Substitutions in a minibinder against Rv2521

The binder covers a surface of Rv2521, a putative peroxiredoxin from Mycobacterium tuberculosis, made up of the start of a helix, neighboring strands and several loops. The starting design has 71 residues and three helices. All structures and binding outcomes here are computed predictions, not measurements.

Target: MTKTTRLTPGDKAPAFTLPDADGNNVSLADYRGRRVIVYFYPAASTPGCTKQACDFRDNLGDFTTAGLNVVGISPDKPEKLATFRDAQGLTFPLLSDPDREVLTAWGAYGEKQMYGKTVQGVIRSTFVVDEDGKIVVAQYNVKATGHVAKLRRDLSV

Starting binder: DYYMSIAEVLDLLEDLYAEFAFNKRNSRRARREMRYRLQRLQEQMERAPGDEEERRLAQQQLRMVQRALAQ

Structure prediction before any mutation:
């Protein structure tokens, strides 16, 4: 039986091929030879996810100069992602995982506590994948606010 | 005394919104369950520790869920 486990530095990043906001397929393999920040968020066009995406947008130049690409993944369908991208002027790919297969494979979907009860949901998380496709940073349960600034410090960017 | 941080409340409100907003055929039972979850999150929000910016985002998300349920 296949089971979901959280990723840790040194793991091979689970592969994906997902449509972006325009319906074009983007694969993790497209980033071989380059580093990429892969982050997972609950839902496009919500206040928290908007803040997080805009922080990545505002810092994208510094990440690019440091040799880091940025990709965001959520369960939203491509049309919703296009609306989100255009409304917020986002300049990095947003990928659609409506069946939550990639979210689950990366440990970014699962059980959460709600006042003593268990619910299922997206776990806001951020990873860095190196040039060889290996996880070098894995951060689960990150905040919508202040996260990008913290990530920059953690990466010395 | 278990309670969630405001960041966790925000994430759960976003999950609730996504589930409701994209599921256009909500049964009467499903809408009642959503209202129950919303009420519990409102209660947690009053006591949840966290910074002011995250609290403002959670309040915005709460209003979005309330609006969606009122339809």
């Amino acid at each position: 039986m296949t089971k979901t486990t959280r990723l840790t530095p040194g793991d091979k990043a689970p592969a994906f091929t997902l449509p972006d906001a325009d319906g074009n397929n983007v694969s993790l393999a497209d980033y071989r030879g380059r580093r990429v920040i892969v982050y997972f968020y609950p839902a496009a066009s919500t206040p928290g996810c908007t803040k997080q995406a805009c922080d990545f947008r505002d810092n994208l130049g510094d990440f690019t100069t440091a040799g880091l690409n940025v990709v965001g993944i959520s369960p939203d369908k491509p049309e919703k992602l296009a609306t989100f991208r255009d409304a917020q002027g986002l300049t990095f790919p947003l990928l659609s995982d409506p069946d939550r297969e990639v979210l689950t494979a990366w440990g970014a979907y699962g059980e959460k506590q709600m006042y003593g009860k268990t619910v299922q949901g997206v776990i806001r998380s951020t990873f860095v994948v190196d040039e060889d496709g290996k996880i070098v940073v894995a951060q689960y349960n990150v905040k919508a606010t202040g996260h990008v600034a913290k990530l920059r410090r953690d990466l010395s960017v | 005394d278990y309670y969630m941080s405001i960041a966790e409340v925000l994430d759960l409100l976003e999950d609730l919104y996504a589930e409701f907003a994209f599921n256009k055929r909500n049964s009467r039972r499903a809408r009642r369950e959503m209202r129950y979850r919303l009420q519990r999150l409102q209660e947690q929000m009053e006591r949840a520790p966290g910074d002011e910016e995250e609290r403002r985002l959670a309040q915005q998300q709460l209003r979005m869920v309330q609006r969606a349920l009122a339809q």

Each mutant is built on and compared with the incumbent, the best design so far. Target residues are labeled as such; all others are the binder's.

1. Y2P, D51S and E54D replace a tyrosine lying against target Y115 and two acids paired with target K143; E54 also hydrogen-bonds to target T145. This mutant is predicted to bind about as strongly as the incumbent, which stays. P2 and D54 keep those partners while S51 loses the salt bridge, suggesting that D51 is dispensable.

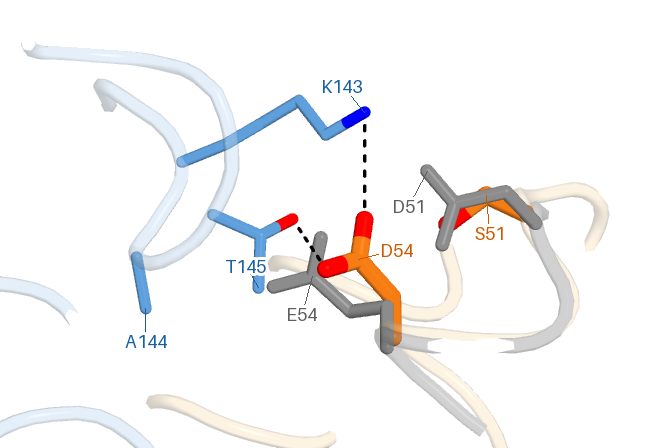
E54D and D51S near target K143 and T145, with old side chains gray, new ones orange and target residues blue. Throughout, dashed lines are the polar contacts of just the one model drawn; only those that persist from model to model count as bonds in the text.

2. D15W, L57F and Q61D alter residues that, respectively, pair with target K112, touch target P47 and K51, and touch target T46 and P47. The modeled interaction keeps its strength, and the incumbent stands. W15 spreads over target K112, M114 and V119, F57 adds target G48 and T145, and D61 keeps only target P47. Added surface may offset lost polar contacts.

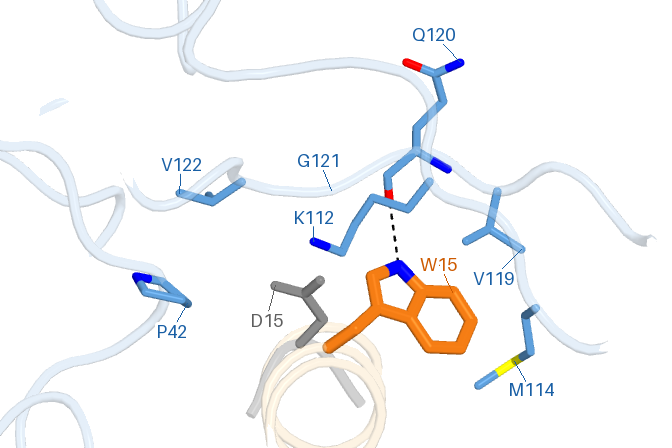
D15W with target K112, M114, V119 and Q120.

3. R40Y and Q44M change two neighbors of target Y115, and E54L removes an acid bonded to target K143 and T145. With these in place, predicted binding stays level, so none is kept. Y40 hydrogen-bonds to the backbone of target M114 and Y115, and M44 disengages. L54 still touches target K143 and T145, so a charge there seems optional.

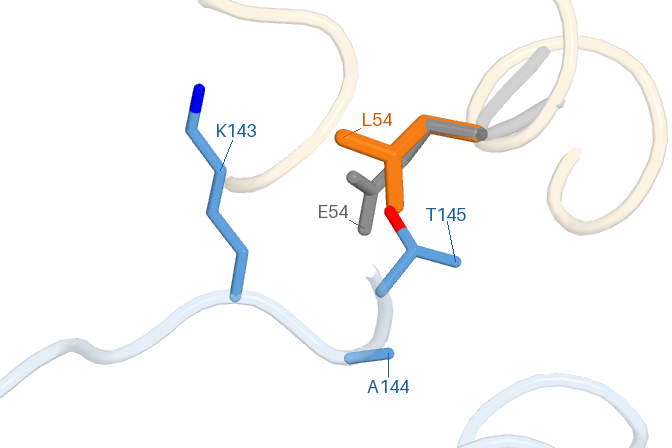
E54L beside target K143, A144 and T145.

4. Y2P returns with R25E; Y2 touches target Y115, while R25 has no lasting partner. The modeled complex suggests unchanged binding, and the incumbent remains. Neither new residue holds a target contact, so Y2 probably contributes little.

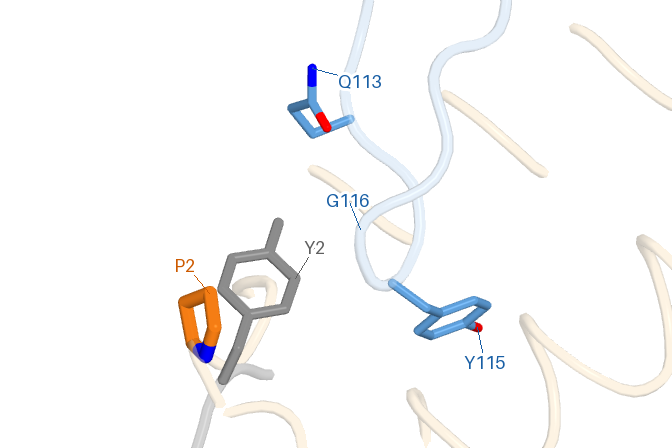
Y2P near target Q113, Y115 and G116.

5. D11Y replaces an acid paired with target R124, and Q61S shortens a side chain resting on target T46 and P47. Engineered into the incumbent, they loosen predicted binding and are dropped. Y11 hydrogen-bonds to target K112 and the backbone of target V122, while S61 reaches only target P47. Either the lost salt bridge or the reduced coverage could be responsible.

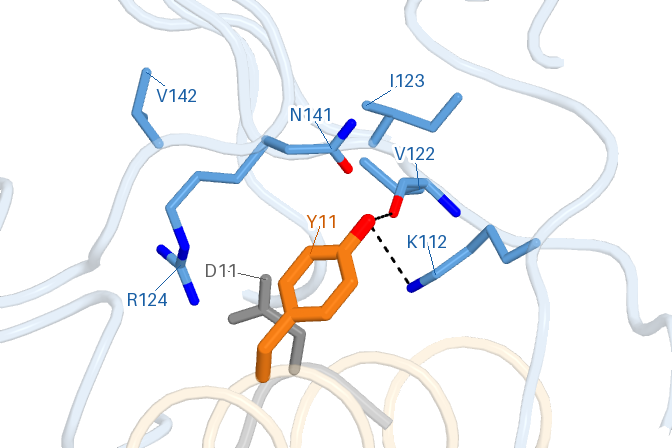
D11Y among target K112, V122, I123 and R124.

6. L10F, L57Y and Q61Y introduce aromatic rings. L10 grazes target G48 and A144, while L57 and Q61 together cover target T46, P47 and K51. This mutant is predicted to bind more weakly than the incumbent and is set aside. F10 meets target A144, Y57 broadens its contact, and Y61 hydrogen-bonds to target T46 and G48. However, D11 loses its salt bridge to target R124 and E14 its hydrogen bond to target T46, so the bulk may displace helix 1.

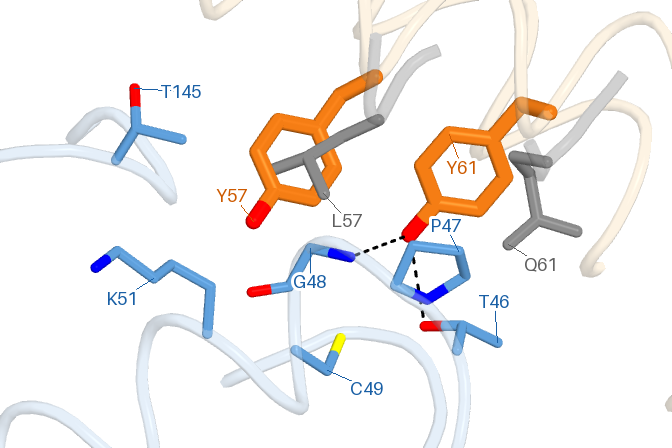
L57Y and Q61Y with target T46, P47, G48 and K51.

7. Y17F, Q44W and E53S change residues that meet target T46, target Y115, and target K51 and T145, respectively. The computed interaction retains the incumbent's strength, and nothing carries forward. F17 and W44 keep the same partners, while S53 has no salt bridge to target K51. Neither that bridge nor the Y17 hydroxyl appears essential.

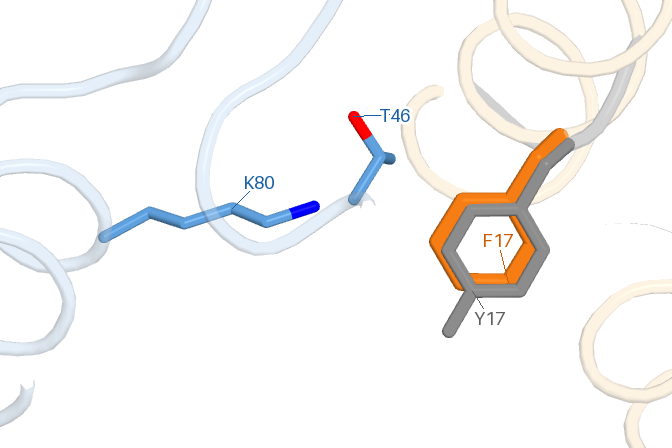
Y17F near target T46 and K80.

8. M4W enlarges a residue skimming target Q113 through Y115, and E53Q neutralizes the partner of target K51. With both present, expected binding holds steady, leaving the incumbent in place. W4 leans on target Q113 and Q53 on target T145, again suggesting that the E53 charge matters little.

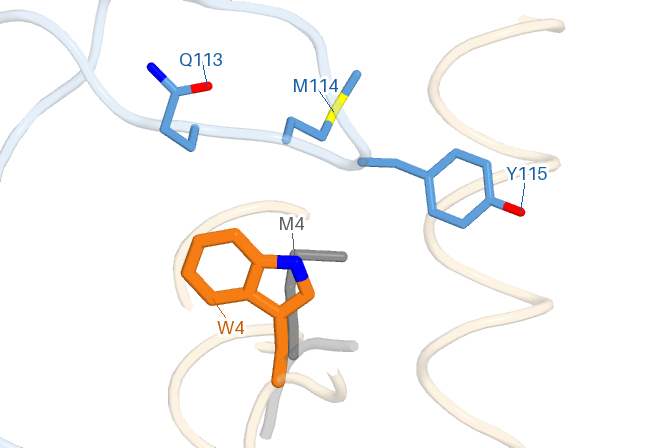
M4W beside target Q113, M114 and Y115.

9. R37L replaces an arginine against target M114, and E54T an acid bonded to target K143 and T145. The model indicates tighter binding, and this mutant becomes the incumbent. L37 touches target M114 and K117, E33 also reaches that lysine, and T54 keeps the hydrogen bond to target T145. Removing a positive charge beside a methionine and a lysine plausibly helps, though neither substitution is tested alone.

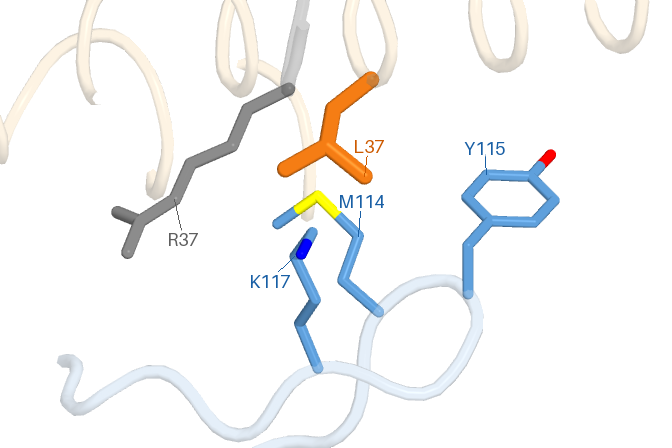
R37L with target M114, Y115 and K117.

10. L12W and L37I change two leucines touching target M114, the latter also touching target K117. Built into the incumbent, they preserve predicted binding and are not retained. W12 adds target Q113, and I37 trades target K117 for target Y115. This patch seems to accept several hydrophobic shapes.

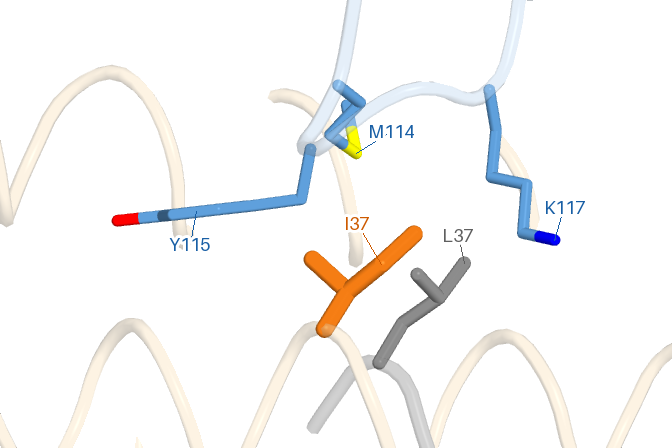
L37I beside target M114, Y115 and K117.

11. L37M and L41Q replace leucines against target M114 and K117 and against target Y115, respectively. This binder is predicted to match the incumbent, which stays. M37 spans all three and Q41 hydrogen-bonds to target Y115, but L12 leaves target M114, so gains and losses may cancel.

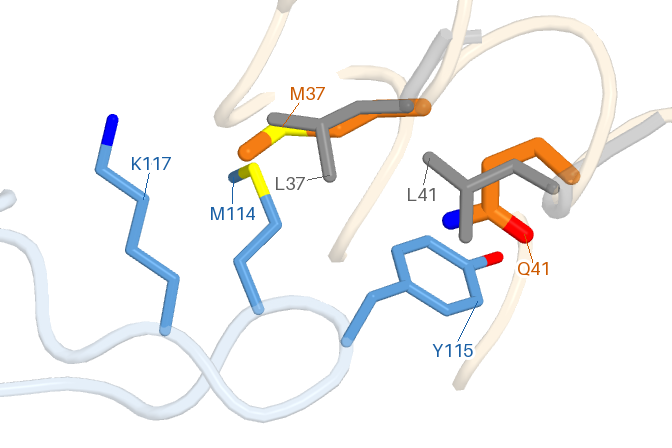
L37M and L41Q with target M114, Y115 and K117.

12. E43A changes a residue with no stable target contact, and Q61I one that now touches only target P47. The predicted interaction gains strength, making this the incumbent. I61 covers target T46 and P47, L10 and E14 settle against target G48, and A43 stays off the interface. A compact nonpolar side chain likely suits the threonine methyl and proline ring, although alanine could also help by stabilizing helix 2.

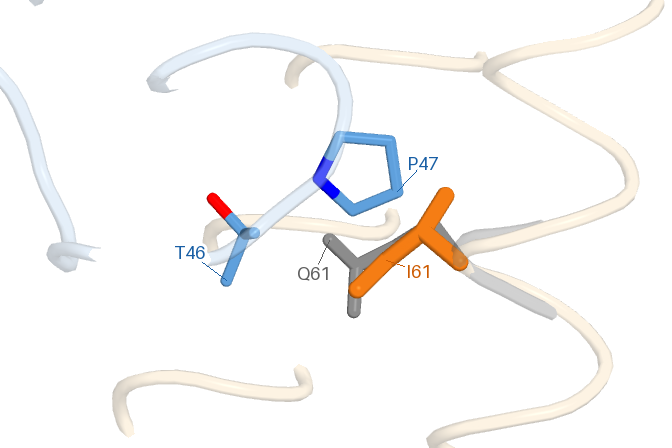
Q61I beside target T46 and P47.

13. M4L, E19M and E52A alter a residue against target Y115, one brushing target Q120, and one without a steady partner. With these in place, predicted binding rises slightly, and all three join the incumbent. M19 rests on target V119, L4 largely withdraws, and A52 remains unengaged. The new nonpolar contact is a plausible cause, but it is not isolated.

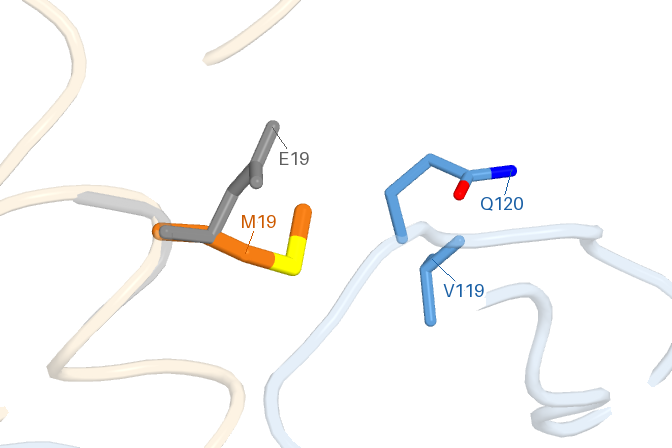
E19M near target V119 and Q120.

14. F22Y adds a hydroxyl to a ring against target A43, P75 and D76, and L57F enlarges a residue on target P47 and K51. The modeled complex points to looser binding, so the incumbent holds. Y22 hydrogen-bonds to target D76 and K80 but leaves target P75. F57 reaches target T145, to which T54 loses its hydrogen bond. Crowding there, or the cost of burying a hydroxyl, may outweigh the new bonds.

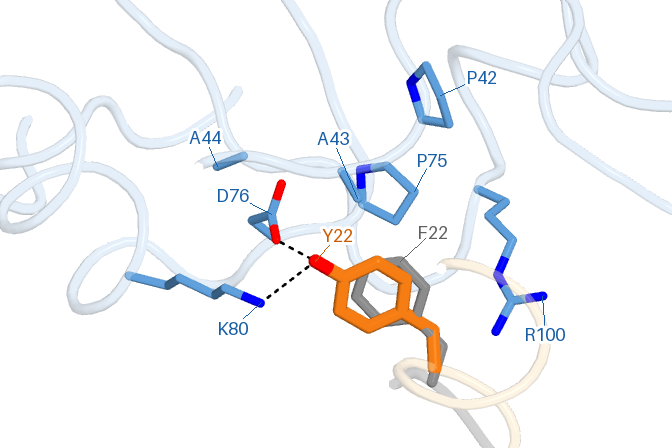
F22Y among target A43, P75, D76, K80 and R100.

15. E33Y replaces an acid paired with target K117, and T54D a threonine hydrogen-bonded to target T145. Introduced into the incumbent, they weaken predicted binding and are discarded. Y33 lies against target K117 and V119, and D54 keeps the hydrogen bond. The missing salt bridge may matter, as may contacts lost by A7, L10 and L37.

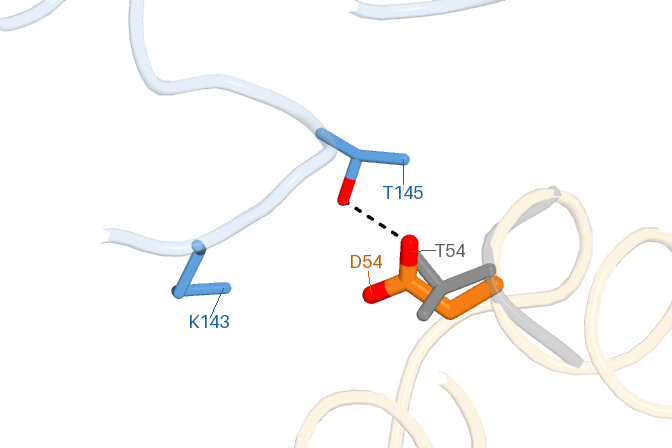
T54D near target K143 and T145.

The best design is mutant 13, carrying M4L, E19M, R37L, E43A, E52A, E54T and Q61I. It is predicted to bind far better than the start, and its interface is modeled with confidence.

Final binder: DYYLSIAEVLDLLEDLYAMFAFNKRNSRRARREMRYLLQRLQAQMERAPGDAETRRLAQQILRMVQRALAQ

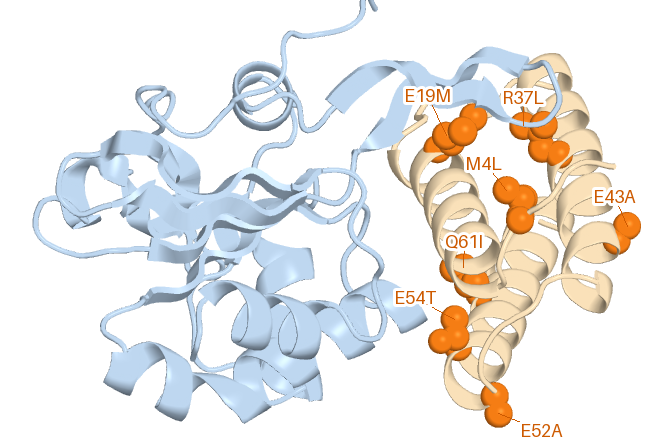
The whole final complex, with the target pale blue, the binder pale orange and side chains that differ from the start as orange spheres.

The predictions favor an acidic helix 1 flanked by nonpolar contacts. D11 and E14 pair with target R124, and E14, which is never varied, also hydrogen-bonds to target T46 and the backbone of target G48 and C49. D15 pairs with target K112, though a mutant with tryptophan there holds level. Farther along, M19 meets target V119 and F22 covers target A43, P75 and D76.

On helix 2, the models favor leucine, isoleucine or methionine at 37 against target M114, with E33 facing target K117. On helix 3, they favor aliphatic L57 and I61 around target P47, and threonine at 54 bonded to target T145. The salt bridges from positions 51 and 53 appear optional.

Because substitutions come in groups, what to avoid is an inference: tyrosine in place of D11, F22 or E33, serine or tyrosine at 61, aspartate in place of T54, and aromatic rings at 57, which never accompany a predicted gain. Extra contacts from a larger side chain do not reliably improve predicted binding when existing salt bridges and hydrogen bonds are lost.